# Minibinder design against an Anaerolineae DUF1952 protein

The target was a DUF1952 domain-containing protein from Anaerolineae, possibly one domain of it.

Target sequence: MMSKTHREILLTGLPRWLVEDYLASLGATLQHGEWVHPKGWRAQVEPAPDYQIGSLRVGQVRLRLHGSPQAVQAAWKALEPKLLRAGG

Starting binder: HEEEEIREAIKKYSKKDIYIFIIYIIRYLFYLAEELQRKRRSREVERIEEELREARRKVEPMPPEMSEEEAVEILLELVRIQEEIKRIERQ

Co-folded model of the target and the binder:
Amino acid sequence: MMSKTHREILLTGLPRWLVEDYLASLGATLQHGEWVHPKGWRAQVEPAPDYQIGSLRVGQVRLRLHGSPQAVQAAWKALEPKLLRAGG
Amino acid sequence: HEEEEIREAIKKYSKKDIYIFIIYIIRYLFYLAEELQRKRRSREVERIEEELREARRKVEPMPPEMSEEEAVEILLELVRIQEEIKRIERQ
């Protein structure tokens, strides 16, 4: 296999559907439970245990990216502004 | 009961961490409210969004050293808002 890398990010305060919408907006498509992008990166979106204080619960999502180092870095650079703007 | 639970829970965290958590839950509740609006517009959800905007406006200018009493007051308000969202979701 060619060189590849893996990046895992825990996203607090973003629902799964929103993270998936961002992946789709970049051109990725869901194939067999995995998001696949034409430029060669892949993503998995899984729920993670809630972050909790008392009875307050904040949803968490685990985002995994893999592919060549260049593809994964490009995916992250495209996603980061969207993930930052999700609070606004 | 809920107030006592919150007071005990927040003692485990720094004031900065509590501030960050409040920002995260306000953001998260906004997304849940927006999802409800997309499924069905309602005045109840509009009021929830207004309450979340007020909470955010109150919290955002606060320094990370917010007092325990300020944190407890805001967290209790967010508990009520979260329960209202859950009630609407069940409808």

All structures and binding outcomes described here were computed, and none was measured.

## Trial 1: Tyr28 to Leu

Changing binder Tyr28 to Leu brought a large predicted loss. From helix 2, the tyrosine had lain against the target's Gly13, Leu14, Pro15, Val58 and Gly59, and the variant could not be placed reliably. Glycines leave backbone exposed, which a flat ring probably covered better than a branched chain. The starting design remained the baseline.

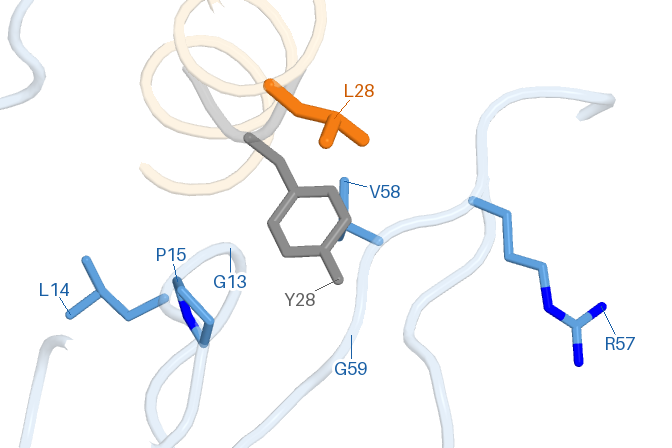
Binder Tyr28 to Leu near target Gly13, Pro15 and Val58, with the old side chain gray, the new one orange and target residues blue. Throughout, dashed lines are the polar contacts of just the one model drawn; the text follows the consensus of the predictions, so the two can differ.

## Trial 2: Ile10 to Val, Ile25 to Trp

With binder Ile10 changed to Val and Ile25 to Trp, the design ranked worse and was dropped. Ile10 had only grazed target Ile53, whereas Ile25 had rested on target Leu56 and Val58. Tryptophan may have crowded that strand, but the pose was uncertain and neither change was tested alone.

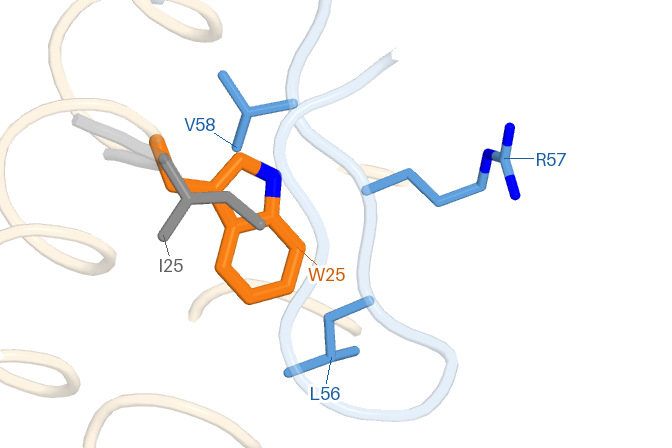
Binder Ile25 to Trp beside target Leu56, Arg57 and Val58.

## Trial 3: Tyr31 to Asp

Replacing binder Tyr31 with Asp lowered predicted affinity, so the tyrosine stayed. Its ring had covered the target's Leu14, Pro15 and Leu18. No dependable pose emerged, but a short, charged side chain would be a poor match for that nonpolar patch.

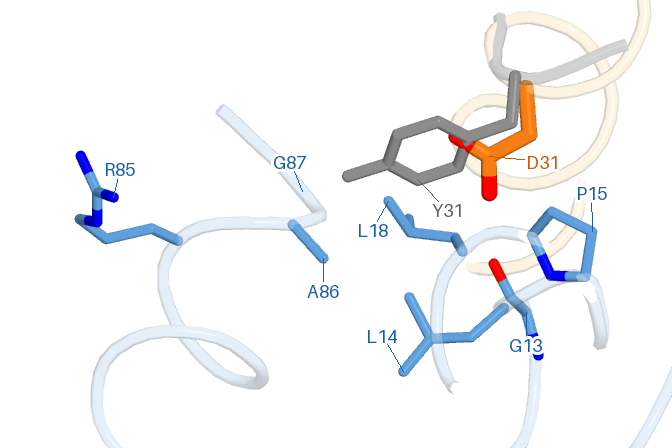
Binder Tyr31 to Asp near target Leu14, Pro15 and Leu18, with the variant laid onto the earlier pose.

## Trial 4: Tyr28 to Phe

Binder Tyr28 to Phe gave a predicted gain and became the baseline. Phenylalanine met the same target residues, Gly13 to Pro15, Val58 and Gly59. The contacts did not explain the gain, though removing the hydroxyl may have spared the cost of burying a polar group.

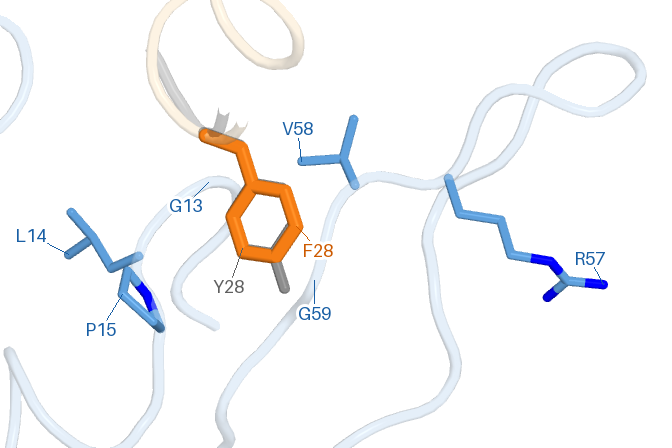
Binder Tyr28 to Phe among target Gly13, Leu14, Pro15, Val58 and Gly59.

## Trial 5: Phe28 to Thr

When binder Phe28 became Thr, the modelled interface deteriorated. Threonine lost target Leu14 and Pro15 and only brushed Gly13 and Arg57 to Gly59, apparently too small to fill the site. Binder Phe30 and Tyr31 picked up target Gly88 and Gly87, respectively, without making up the difference. Phe28 was retained.

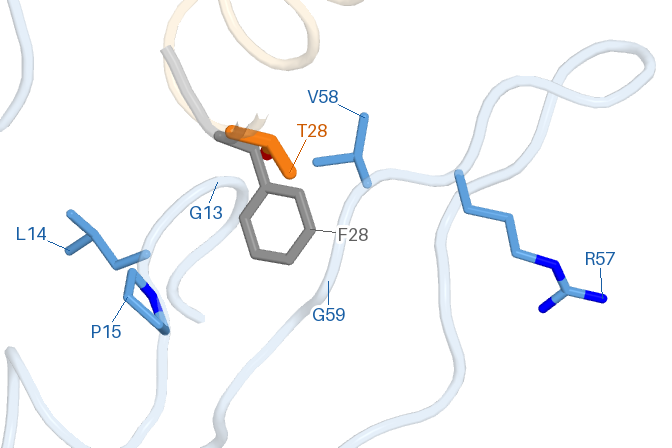
Binder Phe28 to Thr near target Gly13, Pro15, Val58 and Gly59.

## Trial 6: Glu35 to Arg

Changing binder Glu35 to Arg was predicted to boost binding and was carried forward. Glutamate had both touched and hydrogen-bonded to target Trp17, while arginine kept only the packing, perhaps benefiting from a cation's attraction to an aromatic ring. Binder Tyr24 also gained contact with target Tyr51, and binder Tyr31 with target Leu14.

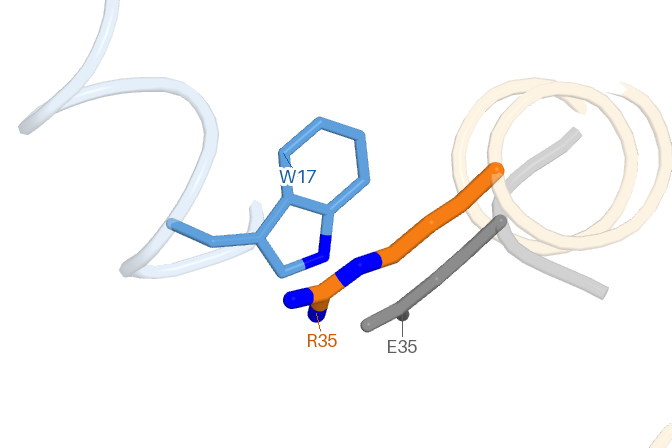
Binder Glu35 to Arg beside target Trp17.

## Trial 7: Glu2 to Asp, Tyr13 to Arg, Leu75 to Gln

Together, binder Glu2 to Asp, Tyr13 to Arg and Leu75 to Gln ranked far worse and were discarded. The original residues had gripped one target hairpin, hydrogen-bonding to Ser55 and touching Ile53 and Leu56, respectively. A shorter reach and two more polar side chains plausibly loosened that grip, although no trustworthy pose showed how.

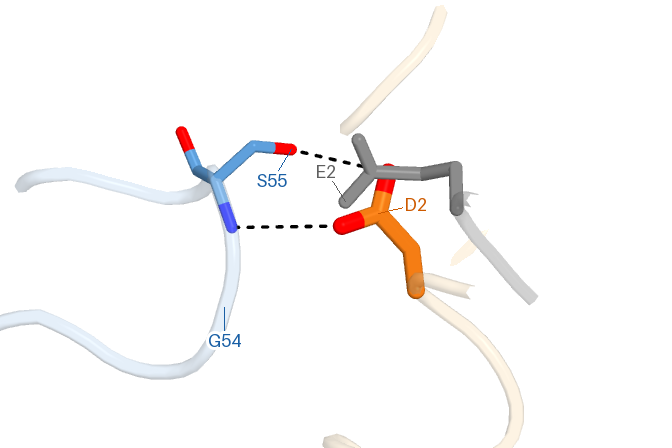
Binder Glu2 to Asp near target Gly54 and Ser55.

## Trial 8: Arg27 to Asn, Phe28 to Ser, Arg38 to Val

Binder Arg27 to Asn, Phe28 to Ser and Arg38 to Val produced a large predicted loss, leaving the baseline unchanged and the variant's placement uncertain. Arg27 had hydrogen-bonded to the target backbone at Thr12, Gly13 and Ala86, while Arg38 had just reached target Trp17. Losing the Phe28 ring was a likely contributor, given the earlier leucine and threonine results.

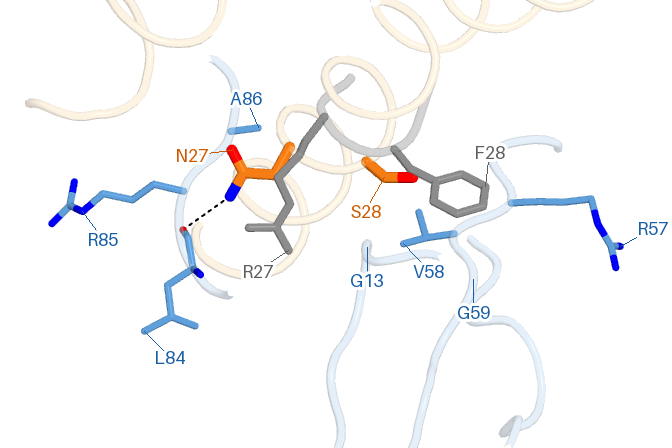
Binder Phe28 to Ser and Arg27 to Asn near target Gly13, Val58 and Ala86.

## Trial 9: Ile20 to Gln, Arg27 to Gln

Predicted affinity was higher with binder Ile20 and Arg27 both changed to Gln, and this pair entered the baseline. Position 20 had no persistent target contact before or after. Gln27 kept the backbone hydrogen bonds to target Gly13 and Ala86, lost the one to Thr12, and leaned on Ala86 instead of Gly87. A neutral donor evidently sufficed, but the gain could not be assigned to either change.

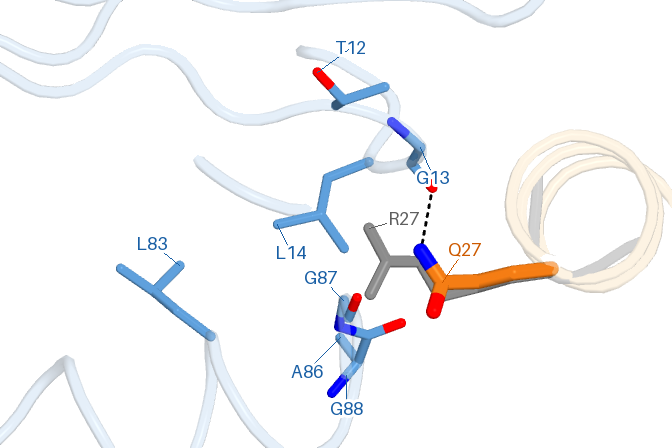
Binder Arg27 to Gln near target Thr12, Gly13, Ala86 and Gly87.

## Trial 10: Tyr13 to Trp, Gln82 to Tyr

The modelled interface deteriorated sharply with binder Tyr13 to Trp and Gln82 to Tyr, and neither was kept. Trp13 met target Tyr51 instead of Ile53. On helix 4, Tyr82 lay against target Ser55 to Arg57 without glutamine's backbone hydrogen bonds. The pose shifted, possibly to accommodate the larger rings, and despite new contacts elsewhere, binder Phe21 lost target Gln52, Leu56 and Val58.

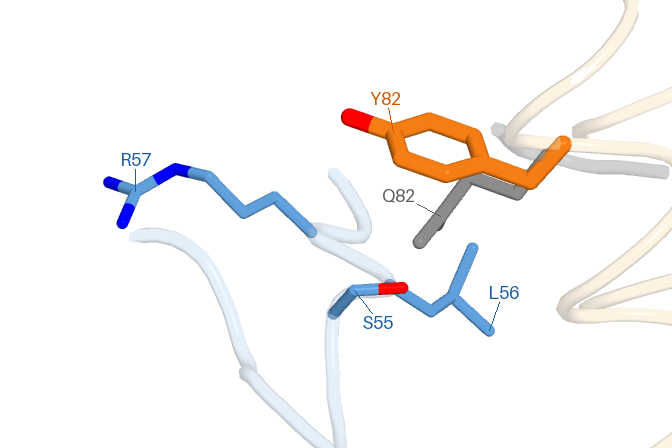
Binder Gln82 to Tyr beside target Ser55, Leu56 and Arg57, with the old binder laid onto the new pose.

## Trial 11: Tyr13 to Glu, Arg35 to Met, Gln82 to Glu

Changing binder Tyr13 to Glu, Arg35 to Met and Gln82 to Glu was predicted to diminish binding greatly, so the baseline stood. Glu13 left target Ile53 and scarcely reached Tyr51, while Met35 still touched target Trp17. Glu82 kept the bond to target Arg57's backbone but lost that to Ser55, plausibly because a carboxylate cannot donate hydrogen bonds. Binder Phe21 and Tyr24 also shed contacts.

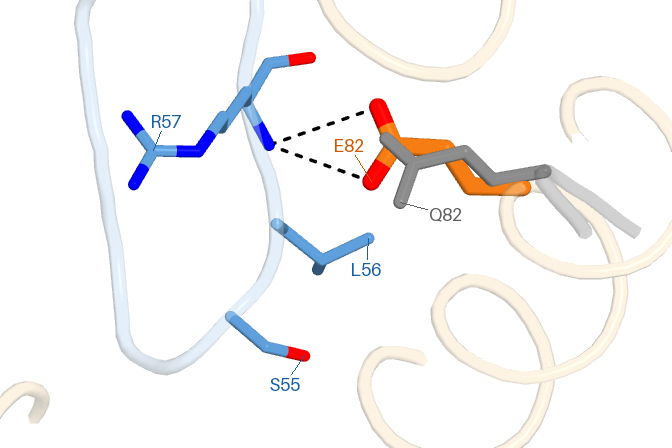
Binder Gln82 to Glu beside target Ser55, Leu56 and Arg57.

## Trial 12: Leu32 to Tyr, Leu78 to Tyr

Tyrosines in place of binder Leu32 and Leu78 ranked far worse and were not adopted. The leucines had touched target Pro15 and Leu56, respectively. Either ring might have been too bulky, but the variant's pose was too uncertain to tell.

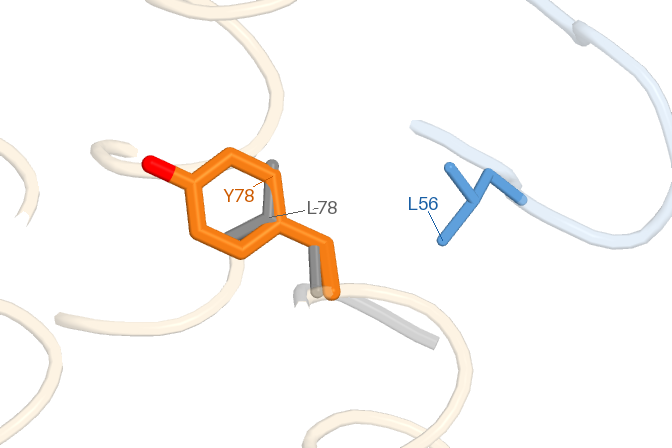
Binder Leu78 to Tyr beside target Leu56.

## Trial 13: Glu2 to Leu, Ile18 to Phe, Ile25 to Asp

Predicted affinity was much lower after binder Glu2 to Leu, Ile18 to Phe and Ile25 to Asp, and the set was dropped. Leu2 forfeited the hydrogen bonds to target Ser55, although binder Glu5 supplied one. Position 18 still only skimmed target Ile53. Asp25 kept target Val58 but lost Leu56, as did binder Leu78, suggesting that a charge disturbed this nonpolar cluster.

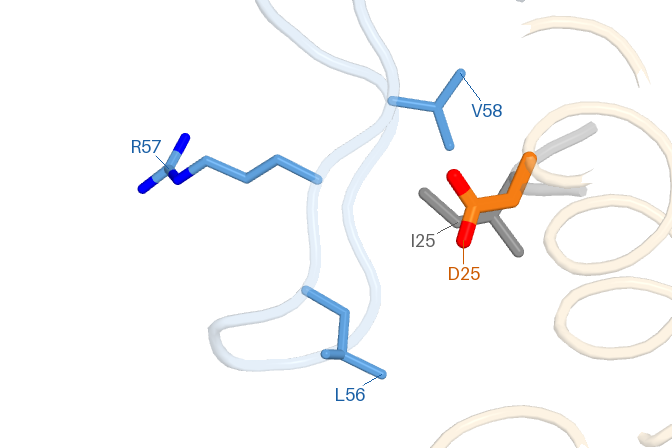
Binder Ile25 to Asp beside target Leu56, Arg57 and Val58.

## Trial 14: Glu73 to Ser

Binder Glu73 to Ser left predicted affinity essentially unchanged, and the baseline kept Glu73. Neither side chain at this helix 4 position made lasting contact with the target, consistent with the neutral outcome.

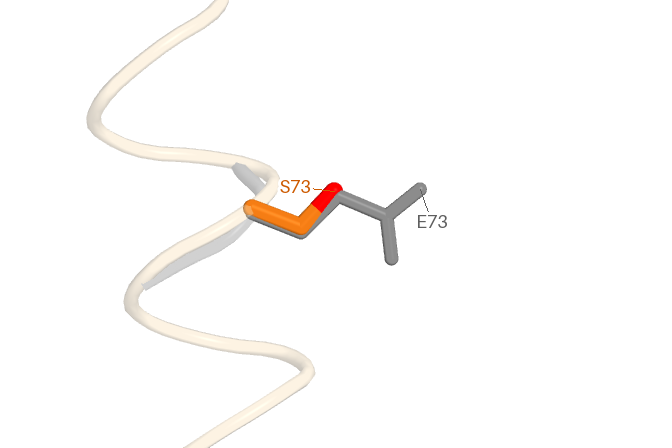
Binder Glu73 to Ser, with no target residue close enough to be drawn.

## Trial 15: Gln82 to Thr

On its own, binder Gln82 to Thr caused a large predicted loss, so glutamine stayed. Threonine made neither backbone hydrogen bond to target Ser55 and Arg57 and hardly reached Leu56. Alongside the tyrosine and glutamate variants, this suggested that the site needed both glutamine's length and its amide, which can donate and accept hydrogen bonds.

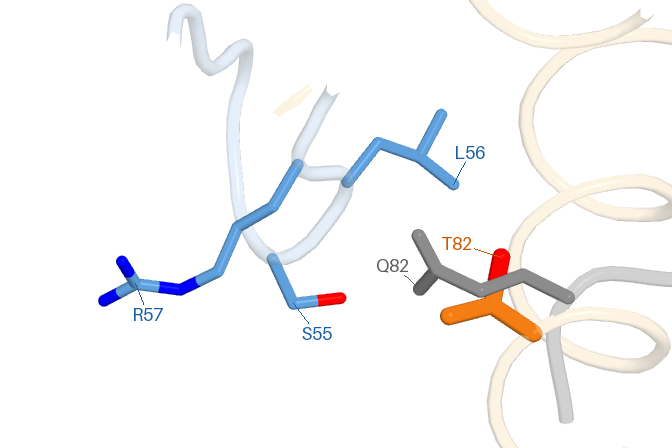
Binder Gln82 to Thr beside target Ser55, Leu56 and Arg57.

## Trial 16: Ile25 to Ala, Leu29 to Tyr, Leu32 to Glu

The modelled interface improved with binder Ile25 to Ala, Leu29 to Tyr and Leu32 to Glu, which together formed the new baseline. Ala25 retained only light contact with target Leu56 and Val58. Tyr29 hydrogen-bonded to the backbone of target Arg57, where leucine had made no regular contact, and Glu32 traded packing against target Pro15 for a hydrogen bond to Trp17. These bonds may have outweighed the lost packing, including binder Tyr24 against target Val58 and binder Leu75 against target Leu56, but no change was isolated.

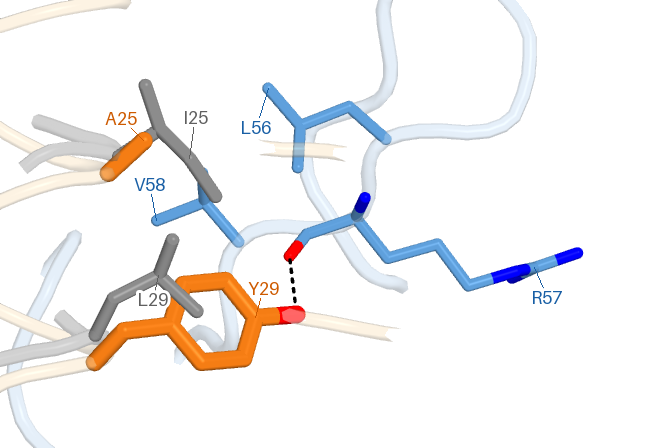
Binder Ile25 to Ala and Leu29 to Tyr beside target Leu56, Arg57 and Val58.

## Trial 17: Phe28 to His, Tyr29 to Trp

Binder Phe28 to His with Tyr29 to Trp ranked worse and was set aside. Trp29 preserved the bond to target Arg57's backbone. His28 gained a backbone bond to target Gly59 but lost Leu14 and Pro15, suggesting that the smaller, polar ring covered the site less well. The bond from binder Glu32 to target Trp17 also disappeared.

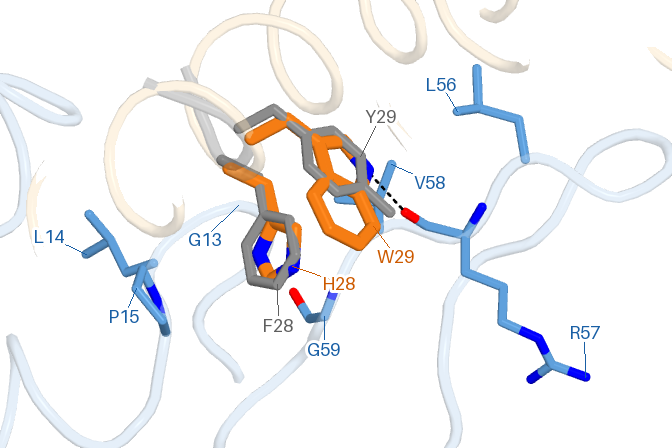
Binder Phe28 to His and Tyr29 to Trp near target Gly13, Pro15, Arg57 and Gly59.

## The final design

The design from trial 16 was best overall, ranking far better than the start, with a confidently predicted interface. It carried Gln20, Ala25, Gln27, Phe28, Tyr29, Glu32 and Arg35.

Final binder: HEEEEIREAIKKYSKKDIYQFIIYAIQFYFYEAERLQRKRRSREVERIEEELREARRKVEPMPPEMSEEEAVEILLELVRIQEEIKRIERQ

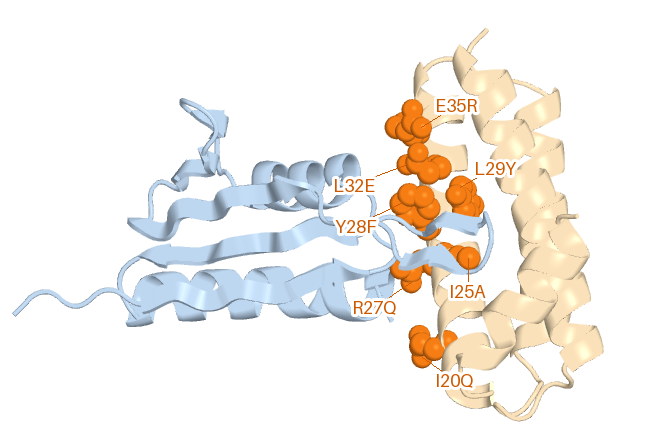
The final complex, with the target pale blue, the binder pale orange and side chains that differ from the start as orange spheres.

## What the predictions favored against this target

The predictions favored aromatic cover from binder helix 2: Phe28 between the target's Gly13 to Pro15 loop and Val58, and Tyr31 over target Pro15 and Leu18. Smaller or more polar replacements ranked worse. Binder Phe21, never varied, spanned the target hairpin from Tyr51 to Val58, with binder Tyr13 on target Ile53 and binder Leu78 and Val79 on target Leu56.

Exposed target backbone suited neutral hydrogen-bonding partners. The clearest case was binder Gln82, bridging target Ser55 and Arg57. Binder Gln27 at target Gly13 and binder Tyr29 at target Arg57 had support only from combined changes. Binder Glu2 held target Ser55, while target Trp17 favored binder Arg35, flanked by Glu32 and by Arg38, which also formed a salt bridge with target Asp21.

The predictions argued against losing the ring at binder position 28, placing aspartate at 31, or replacing Gln82. Less decisively, because those changes came in groups, they also disfavored replacing binder Tyr13 or adding bulk or charge at binder positions beside target Leu56.